# Reshaping a minibinder against PqqD

Our target is the bacterial pyrroloquinoline quinone biosynthesis peptide chaperone, PqqD.

Target sequence: MNNNVGLQRTDIVEIDPTFLFRWEEPQRAYVLLYPEGLVKLNSTAGEILAVVAQTVAVGDLLDNFIAKYNNPDIEDDILTFLEASNERGWVRIKR

Starting minibinder sequence: MRKKVKLEDVKDKEKMRKYFSDEVEYRKVYREDNPEESILLKFNSVDEFLDFLKEIVNAFGPKNLYIDDDGTVYIEMKNGYTTVIEEV

This is the structural model for those sequences.
């Protein structure tokens, strides 16, 4: 199984250009629109992708959320989400 | 009745404005083969919606664009899927 060597703090993440990432007030949620469909995101996923949408280093993203929640234990959850998002094609990784 | 719209015309708001009402706030987006899984979108003006359409065409690279007499947009993708945007 190829785990993509895991995300490094210096990796840059961004929303893949084929996806439109938007806050939709009637849904009270972030959504992803793409050629094959649409996804309504839960609040945690939306919050993380809102930071990814600014094109950031993984390390900076992690530091942001760890400081925001004062909880270093969330790092693995965020990394797992980013890797799953990349697998789904939502997030592009620039190394 | 669906009218085929030239993809290059999407960037010309004057040409595109004639298809849509100025007073529509909400539009529903769904895949044509799965209308039950829809997302409701809000636009504060027709100009904002036209900007969204330009963004969709640029990002998705569709094969064809059609607009119905009632303002419903059909975005036919090269892979065969069709995204529908209808006025609410």
């Amino acid at each position: 199984m190829n785990n993509n060597v895991g995300l490094q703090r210096t990796d840059i993440v961004e929303i893949d250009p084929t996806f439109l990432f938007r806050w939709e007030e009637p849904q009270r949620a972030y959504v992803l629109l793409y050629p094959e469909g649409l996804v309504k995101l839960n609040s945690t996923a939306g919050e993380i992708l809102a930071v990814v949408a600014q094109t950031v280093a993984v390390g900076d993203l992690l530091d942001n959320f760890i400081a925001k929640y004062n909880n270093p234990d969330i790092e693995d959850d965020i990394l797992t989400f980013l890797e799953a998002s990349n697998e789904r094609g939502w997030v592009r990784i620039k190394r | 009745m669906r009218k085929k719209v030239k993809l290059e015309d999407v960037k010309d708001k004057e040409k595109m404005r004639k298809y849509f009402s100025d007073e529509v706030e909400y539009r529903k987006v769904y895949r044509e083969d799965n209308p039950e899984e829809s997302i409701l979108l809000k636009f504060n003006s027709v100009d904002e919606f036209l900007d969204f359409l330009k963004e969709i065409v640029n990002a998705f690279g569709p094969k064809n664009l059609y607009i119905d007499d009632d303002g419903t947009v059909y975005i036919e993708m090269k892979n065969g899927y069709t995204t529908v945007i209808e006025e609410v």

However plausible they look, the structures and binding effects that follow are computed predictions, and none has been measured.

## The second strand and the third helix

When we introduce p.Leu40Phe + p.Ala59Val into the binder, the predicted complex is weaker. In the starting design, Leu40 on strand 2 rests against target Pro26, and Ala59 on helix 3 against target Leu20. Both replacements add bulk, so crowding is possible, but the candidate has no reliable bound structure to check. The start remains our working design.

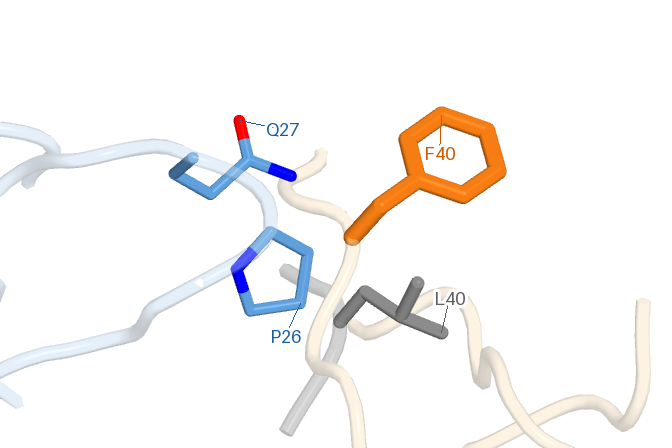
Here is p.Leu40Phe near target Pro26 and Gln27, with the old side chain gray, the new one orange and target residues blue. Only one of the repeated predictions is pictured each time, with dashes for its possible hydrogen bonds; the text counts only contacts that most of the models share.

For the p.Tyr26Lys + p.Phe60Val candidate, the interface is predicted to bind worse. The binder's Tyr26, on strand 1, meets target Pro26, while its Phe60, on helix 3, covers target Leu20, Leu33, Tyr34 and Pro35. Removing both rings probably sacrifices nonpolar packing, although where the new side chains would sit is uncertain.

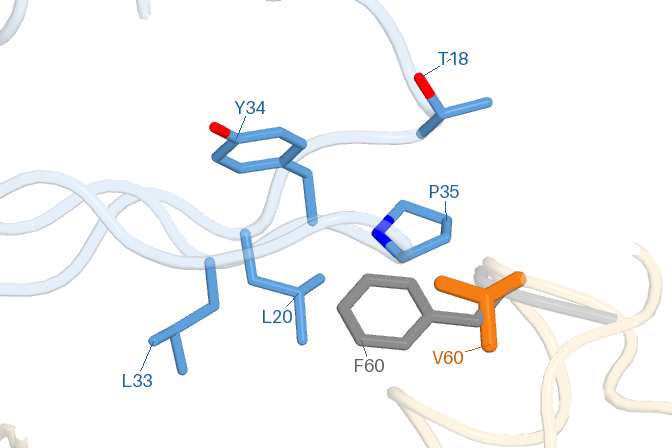
We see p.Phe60Val, laid onto the earlier pose, with target Leu20, Leu33, Tyr34 and Pro35.

Computed against the working design, p.Leu40Arg + p.Phe60Leu is negative for binding. One replacement puts a charge where leucine touched target Pro26; the other takes the flat ring away from target Leu33, Tyr34 and Pro35. Either could hurt, and no dependable pose emerges.

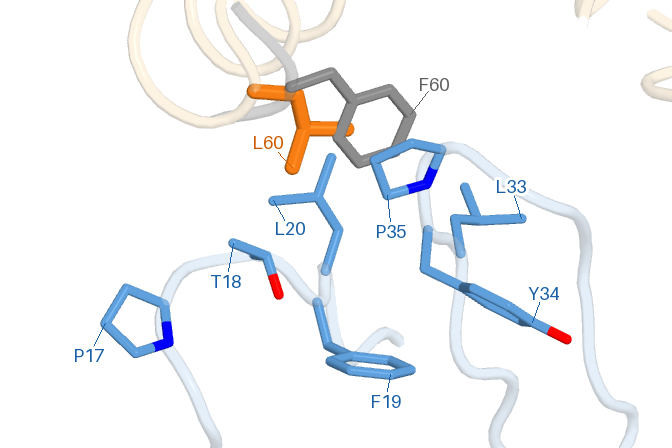
This overlay on the earlier pose shows p.Phe60Leu near target Leu20, Leu33 and Pro35.

With p.Ile39Thr + p.Ala59Arg, the modelled complex is weaker. Ile39, on the binder's strand 2, lies against target Gln27, Val31 and Leu38. Threonine offers that patch less hydrocarbon, and arginine brings a long, charged chain to the position facing target Leu20. Both look like chemical mismatches, though the binder cannot be placed with confidence.

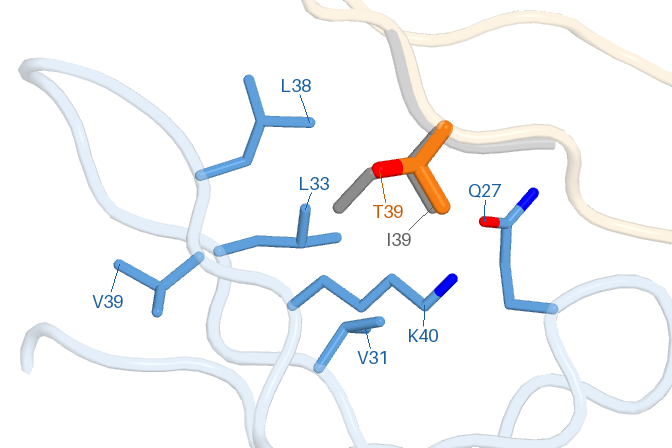
Laid onto the earlier pose, p.Ile39Thr appears with target Gln27, Val31 and Leu38.

The p.Lys42Gln + p.Phe52Leu candidate is predicted to bind better, and becomes the working design. On strand 2, Gln42 keeps lysine's contact with target Pro26 while shedding the charge. On helix 3, Leu52 still touches target Arg22 but gives up phenylalanine's reach to target Leu33. These contacts don't explain the gain, and we cannot credit either replacement alone.

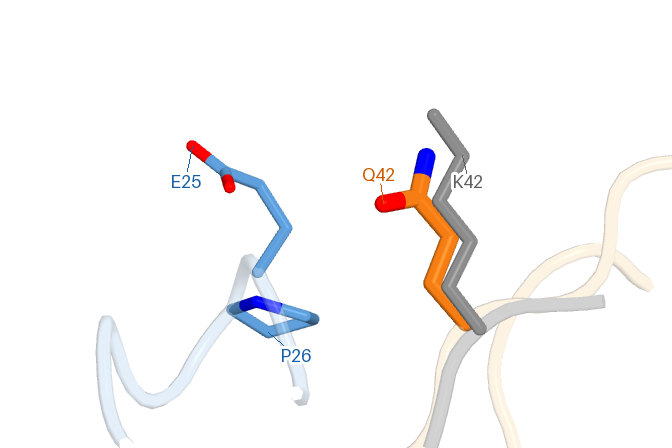
Here p.Lys42Gln is shown beside target Glu25 and Pro26.

Now take p.Leu52Tyr by itself: the computed outcome is strongly negative for binding. The leucine against target Arg22 becomes a larger ring tipped with a hydroxyl, and no trustworthy pose remains. We can infer that tyrosine fits poorly in this particular binder sequence, but we cannot see why.

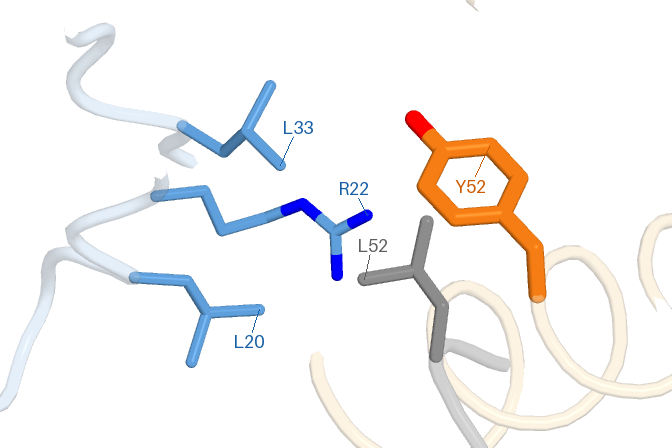
This view shows p.Leu52Tyr with target Leu20, Arg22 and Leu33.

When p.Gln42Asn + p.Glu55Trp is introduced, the predicted complex is far weaker. Asparagine shortens the side chain beside target Pro26, while tryptophan puts a bulky ring on helix 3 where glutamate lay against target Leu20. With the binder's placement uncertain, we cannot tell whether reach, bulk or charge matters.

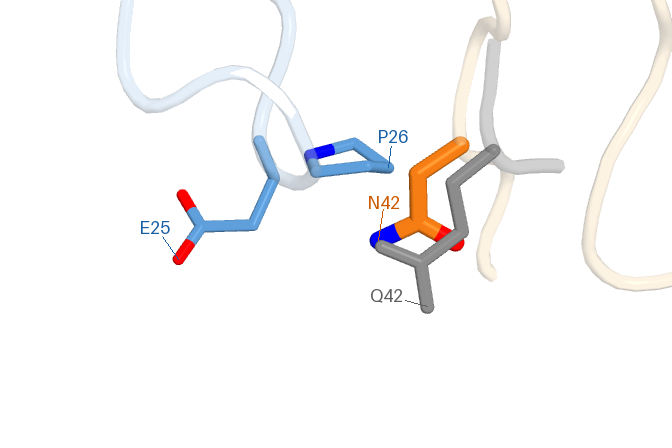
We see p.Gln42Asn next to target Glu25 and Pro26.

For p.Phe43His + p.Glu55Trp, the modelled interface binds worse. The binder's loop residue Phe43 only grazes target Arg22, and histidine finds no lasting contact. Trp55 meets target Phe19 as well as Leu20. Elsewhere, binder Val29 gains target Leu33 and the Gln42 backbone bonds to target Arg22, but Leu52 shifts from target Arg22 to Leu20, which binder Phe60 lets go. The new contacts may simply displace more useful ones.

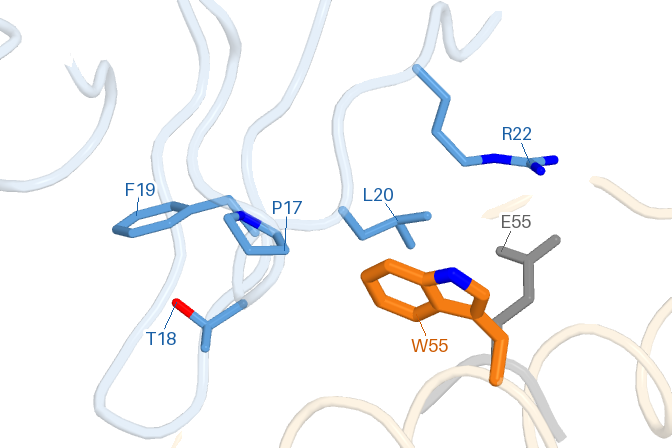
Here is p.Glu55Trp among target Phe19, Leu20 and Arg22.

## Around the target's Leu20 and Pro35

Compared with the working design, p.Tyr30Phe + p.Phe60Asn is computed to be strongly negative for binding. Tyr30, on the binder's strand 1, merely brushes target Leu38. Phe60 is far more involved, so a small polar amide facing target Leu20, Leu33, Tyr34 and Pro35 is the likelier problem. There is no reliable structure to confirm that.

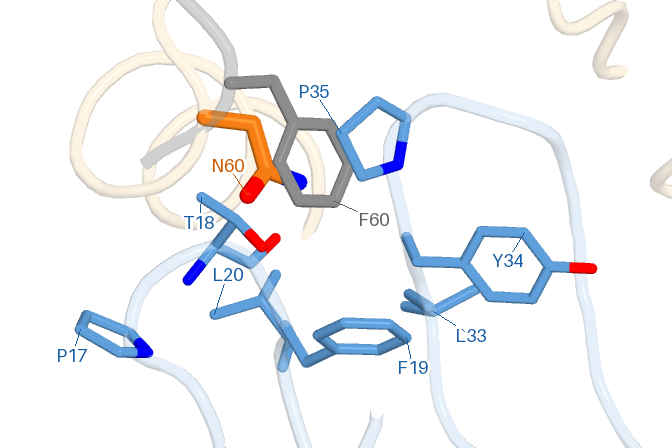
This close-up shows p.Phe60Asn with target Leu20, Leu33, Tyr34 and Pro35.

Introduce p.Leu41Ile + p.Tyr81Lys, and the predicted complex is about as tight as before. Position 41, on strand 2, still touches target Glu24, and position 81, on strand 5, still touches target Glu36, without a salt bridge from the lysine. Binder Arg31 adds packing with target Glu36 and Gly37, and binder Ile56 with target Leu20, to no evident benefit. We keep the working design.

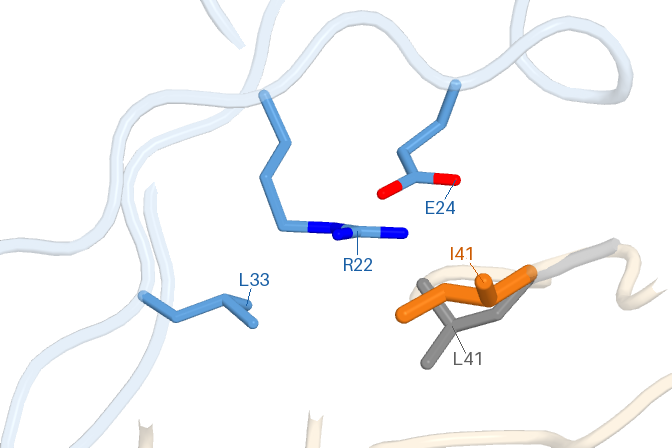
We see p.Leu41Ile near target Arg22, Glu24 and Leu33.

The p.Tyr26Leu + p.Phe60Leu candidate is expected to bind far worse. Leucine keeps both positions hydrophobic, yet without the rings against target Pro26 and the patch around target Pro35, the binder has no convincing pose. That suggests shape matters as well as greasiness at one or both sites.

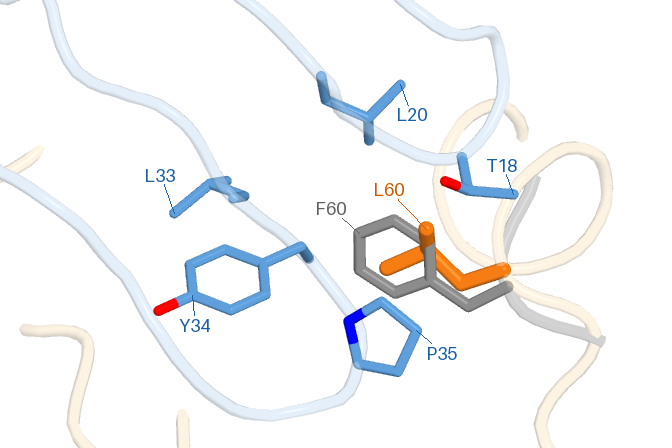
Here p.Phe60Leu appears with target Thr18, Leu20, Leu33 and Pro35.

For p.Leu40Ile + p.Met77Leu, the computed comparison is negative for binding. Ile40 still meets target Pro26, and Leu77, on strand 4, keeps methionine's contact with target Pro35. Altered branching might spoil the fit, but the contacts themselves offer no explanation.

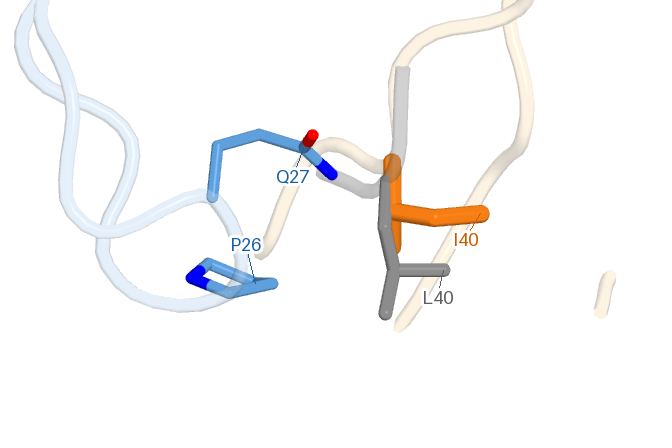
This view shows p.Leu40Ile beside target Pro26 and Gln27.

When p.Glu55Ser is introduced alone, the predicted complex is far weaker. Glutamate lies against target Leu20, and with serine the pose becomes uncertain. Remember that glutamate has a hydrocarbon stem beneath its charge. Serine may be too short to supply that packing, or the loss may involve charge or helix stability.

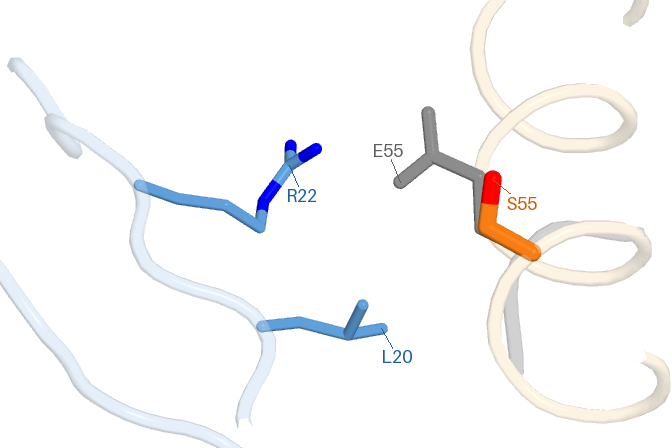
Overlaid on the earlier pose, p.Glu55Ser is shown with target Leu20 and Arg22.

## The target's strand face and neighbouring loops

For p.Val29Ile + p.Leu41Phe, the interface is predicted to bind better. On the binder's strand 1, Val29 hardly reaches target Leu33 and Leu38, whereas isoleucine settles against both. Phe41 keeps leucine's contact with target Glu24 and extends to target Val31, Leu33 and Leu38. Together they appear to cover this hydrophobic face more fully, and both enter the working design.

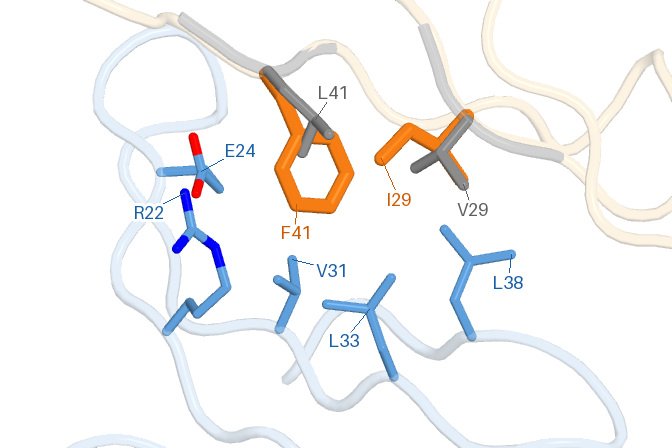
We see p.Val29Ile + p.Leu41Phe with target Glu24, Val31, Leu33 and Leu38.

Computed against that design, p.Arg31Gln + p.Phe60Leu is negative for binding. Arg31, on strand 1, donates a hydrogen bond to the backbone of target Glu36; the shorter glutamine only skims that loop. Leu60 holds target Tyr34 and Pro35 and picks up Thr18, but loses target Leu20 and Leu33. A new contact between binder Ile56 and target Leu20 apparently cannot compensate.

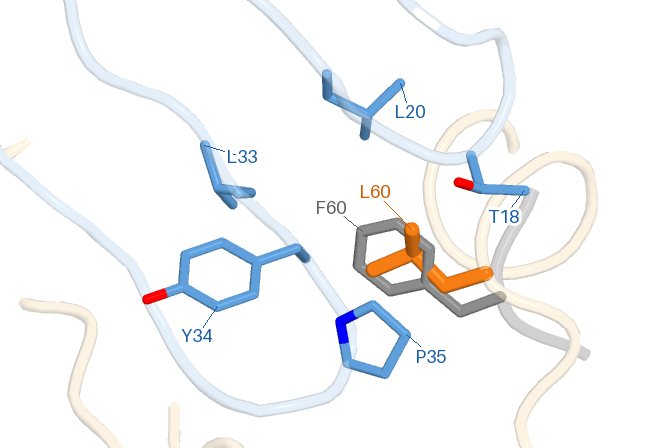
Here is p.Phe60Leu among target Thr18, Leu20, Leu33, Tyr34 and Pro35.

With p.Phe60Trp, the modelled complex is tighter, and we carry the replacement forward. Tryptophan keeps the packing against target Leu33, Tyr34 and Pro35, gives up target Leu20, and hydrogen bonds to the backbone of target Thr18. Meanwhile, binder Ile56 gains target Leu33 as binder Phe41 loses it. The indole probably suits this site because it combines a broad aromatic face with an NH donor, which phenylalanine lacks.

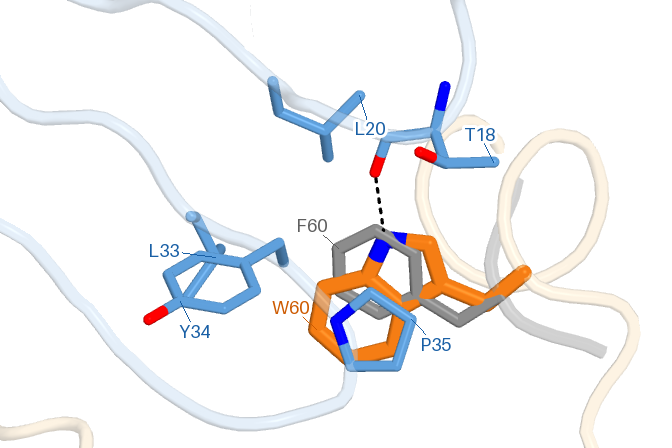
This close-up shows p.Phe60Trp with target Thr18, Leu33, Tyr34 and Pro35.

The p.Leu40Ser + p.Gln42Tyr candidate is predicted to bind far worse. Serine scarcely touches target Pro26, where leucine sat. Tyr42 keeps that proline contact but lacks the backbone hydrogen bond that Gln42 now makes to target Glu24. Binder Ile29 and Phe41 both lose target Leu38, although Phe41 gains target Arg22 and Leu33, and binder Thr83 bonds to the backbone of target Pro35. Loosening strand 2 seems to shift the wider interface.

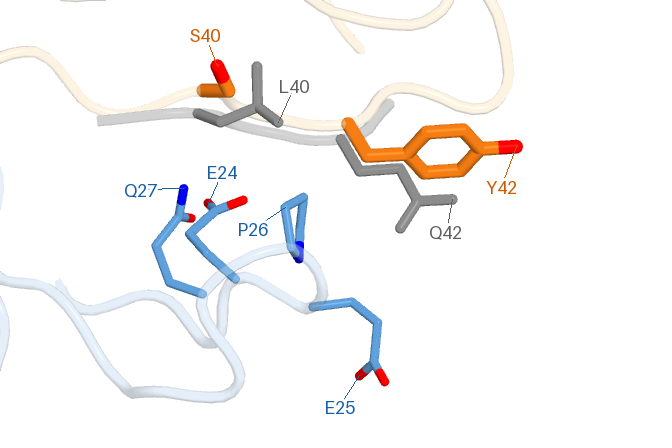
We see p.Leu40Ser + p.Gln42Tyr alongside target Glu24, Pro26 and Gln27.

Set against the working design, p.Arg31Lys + p.Leu52Tyr is computed to be positive for binding, and we keep both. Lys31 trades arginine's bond to target Glu36 for hydrogen bonds to the backbone of target Tyr34, Pro35 and Gly37, while lying against Glu36 and Gly37. Tyr52 extends leucine's contact with target Arg22 to Leu20 and Leu33. That target arginine also gains a backbone hydrogen bond from binder Gln42, packing from Phe43 and a salt bridge with Glu48.

Recall that p.Leu52Tyr alone is strongly unfavorable in the earlier prediction. Here it has Ile29, Lys31, Phe41 and Trp60 for company. Context may change its value, or Lys31 may carry the gain; this pair cannot tell us which.

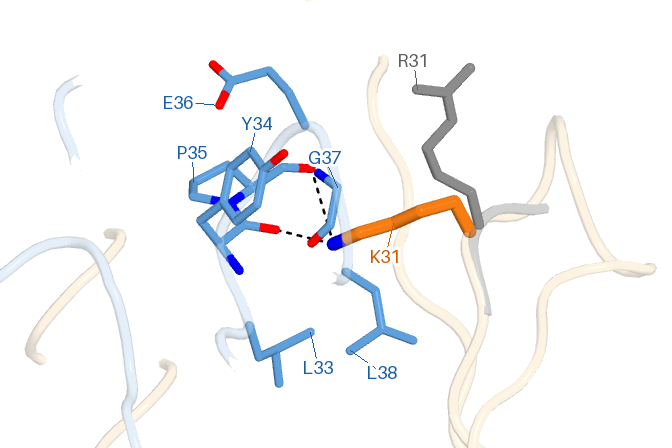
Here p.Arg31Lys appears with target Tyr34, Pro35, Glu36 and Gly37.

## The whole interface

That working design is the best overall, with a confidently modelled interface and far better predicted binding than the start. It carries p.Val29Ile + p.Arg31Lys + p.Leu41Phe + p.Lys42Gln + p.Phe52Tyr + p.Phe60Trp.

Final sequence: MRKKVKLEDVKDKEKMRKYFSDEVEYRKIYKEDNPEESILFQFNSVDEFLDYLKEIVNAWGPKNLYIDDDGTVYIEMKNGYTTVIEEV

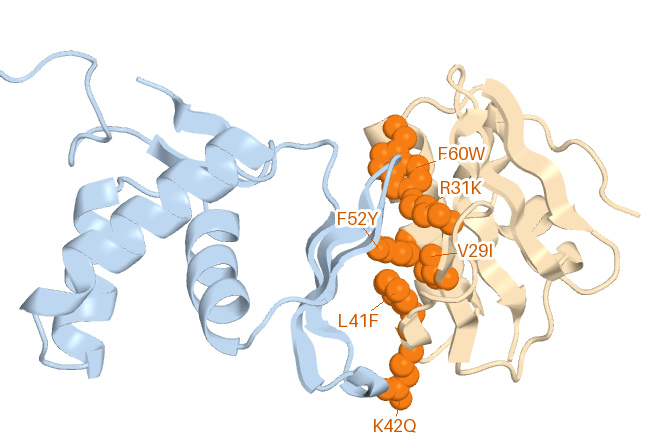
The whole complex shows the target in pale blue, the binder in pale orange and side chains that differ from the start as orange spheres.

So what does PqqD want from a binder? The predictions favor broad nonpolar coverage of target Leu20, Val31, Leu33, Pro35 and Leu38. The binder's strands supply Ile29, Ile39, Phe41 and Met77, and its helix supplies Tyr52, Glu55, Ile56 and Trp60. The clearest preferences are for a large aromatic with a hydrogen bond donor at 60, and for glutamate over serine at 55. Tyrosine at 52 is supported only in its final surroundings.

Around that core, the predictions favor binder Tyr26, Leu40 and Gln42 against target Pro26, a lysine at 31 reaching the target's loop backbone, and an acid at 48 facing target Arg22. They argue against shrinking position 60, removing the ring at 26, replacing Leu40, making 39 polar or adding bulk at 55 or 59, though each of those warnings comes from paired replacements.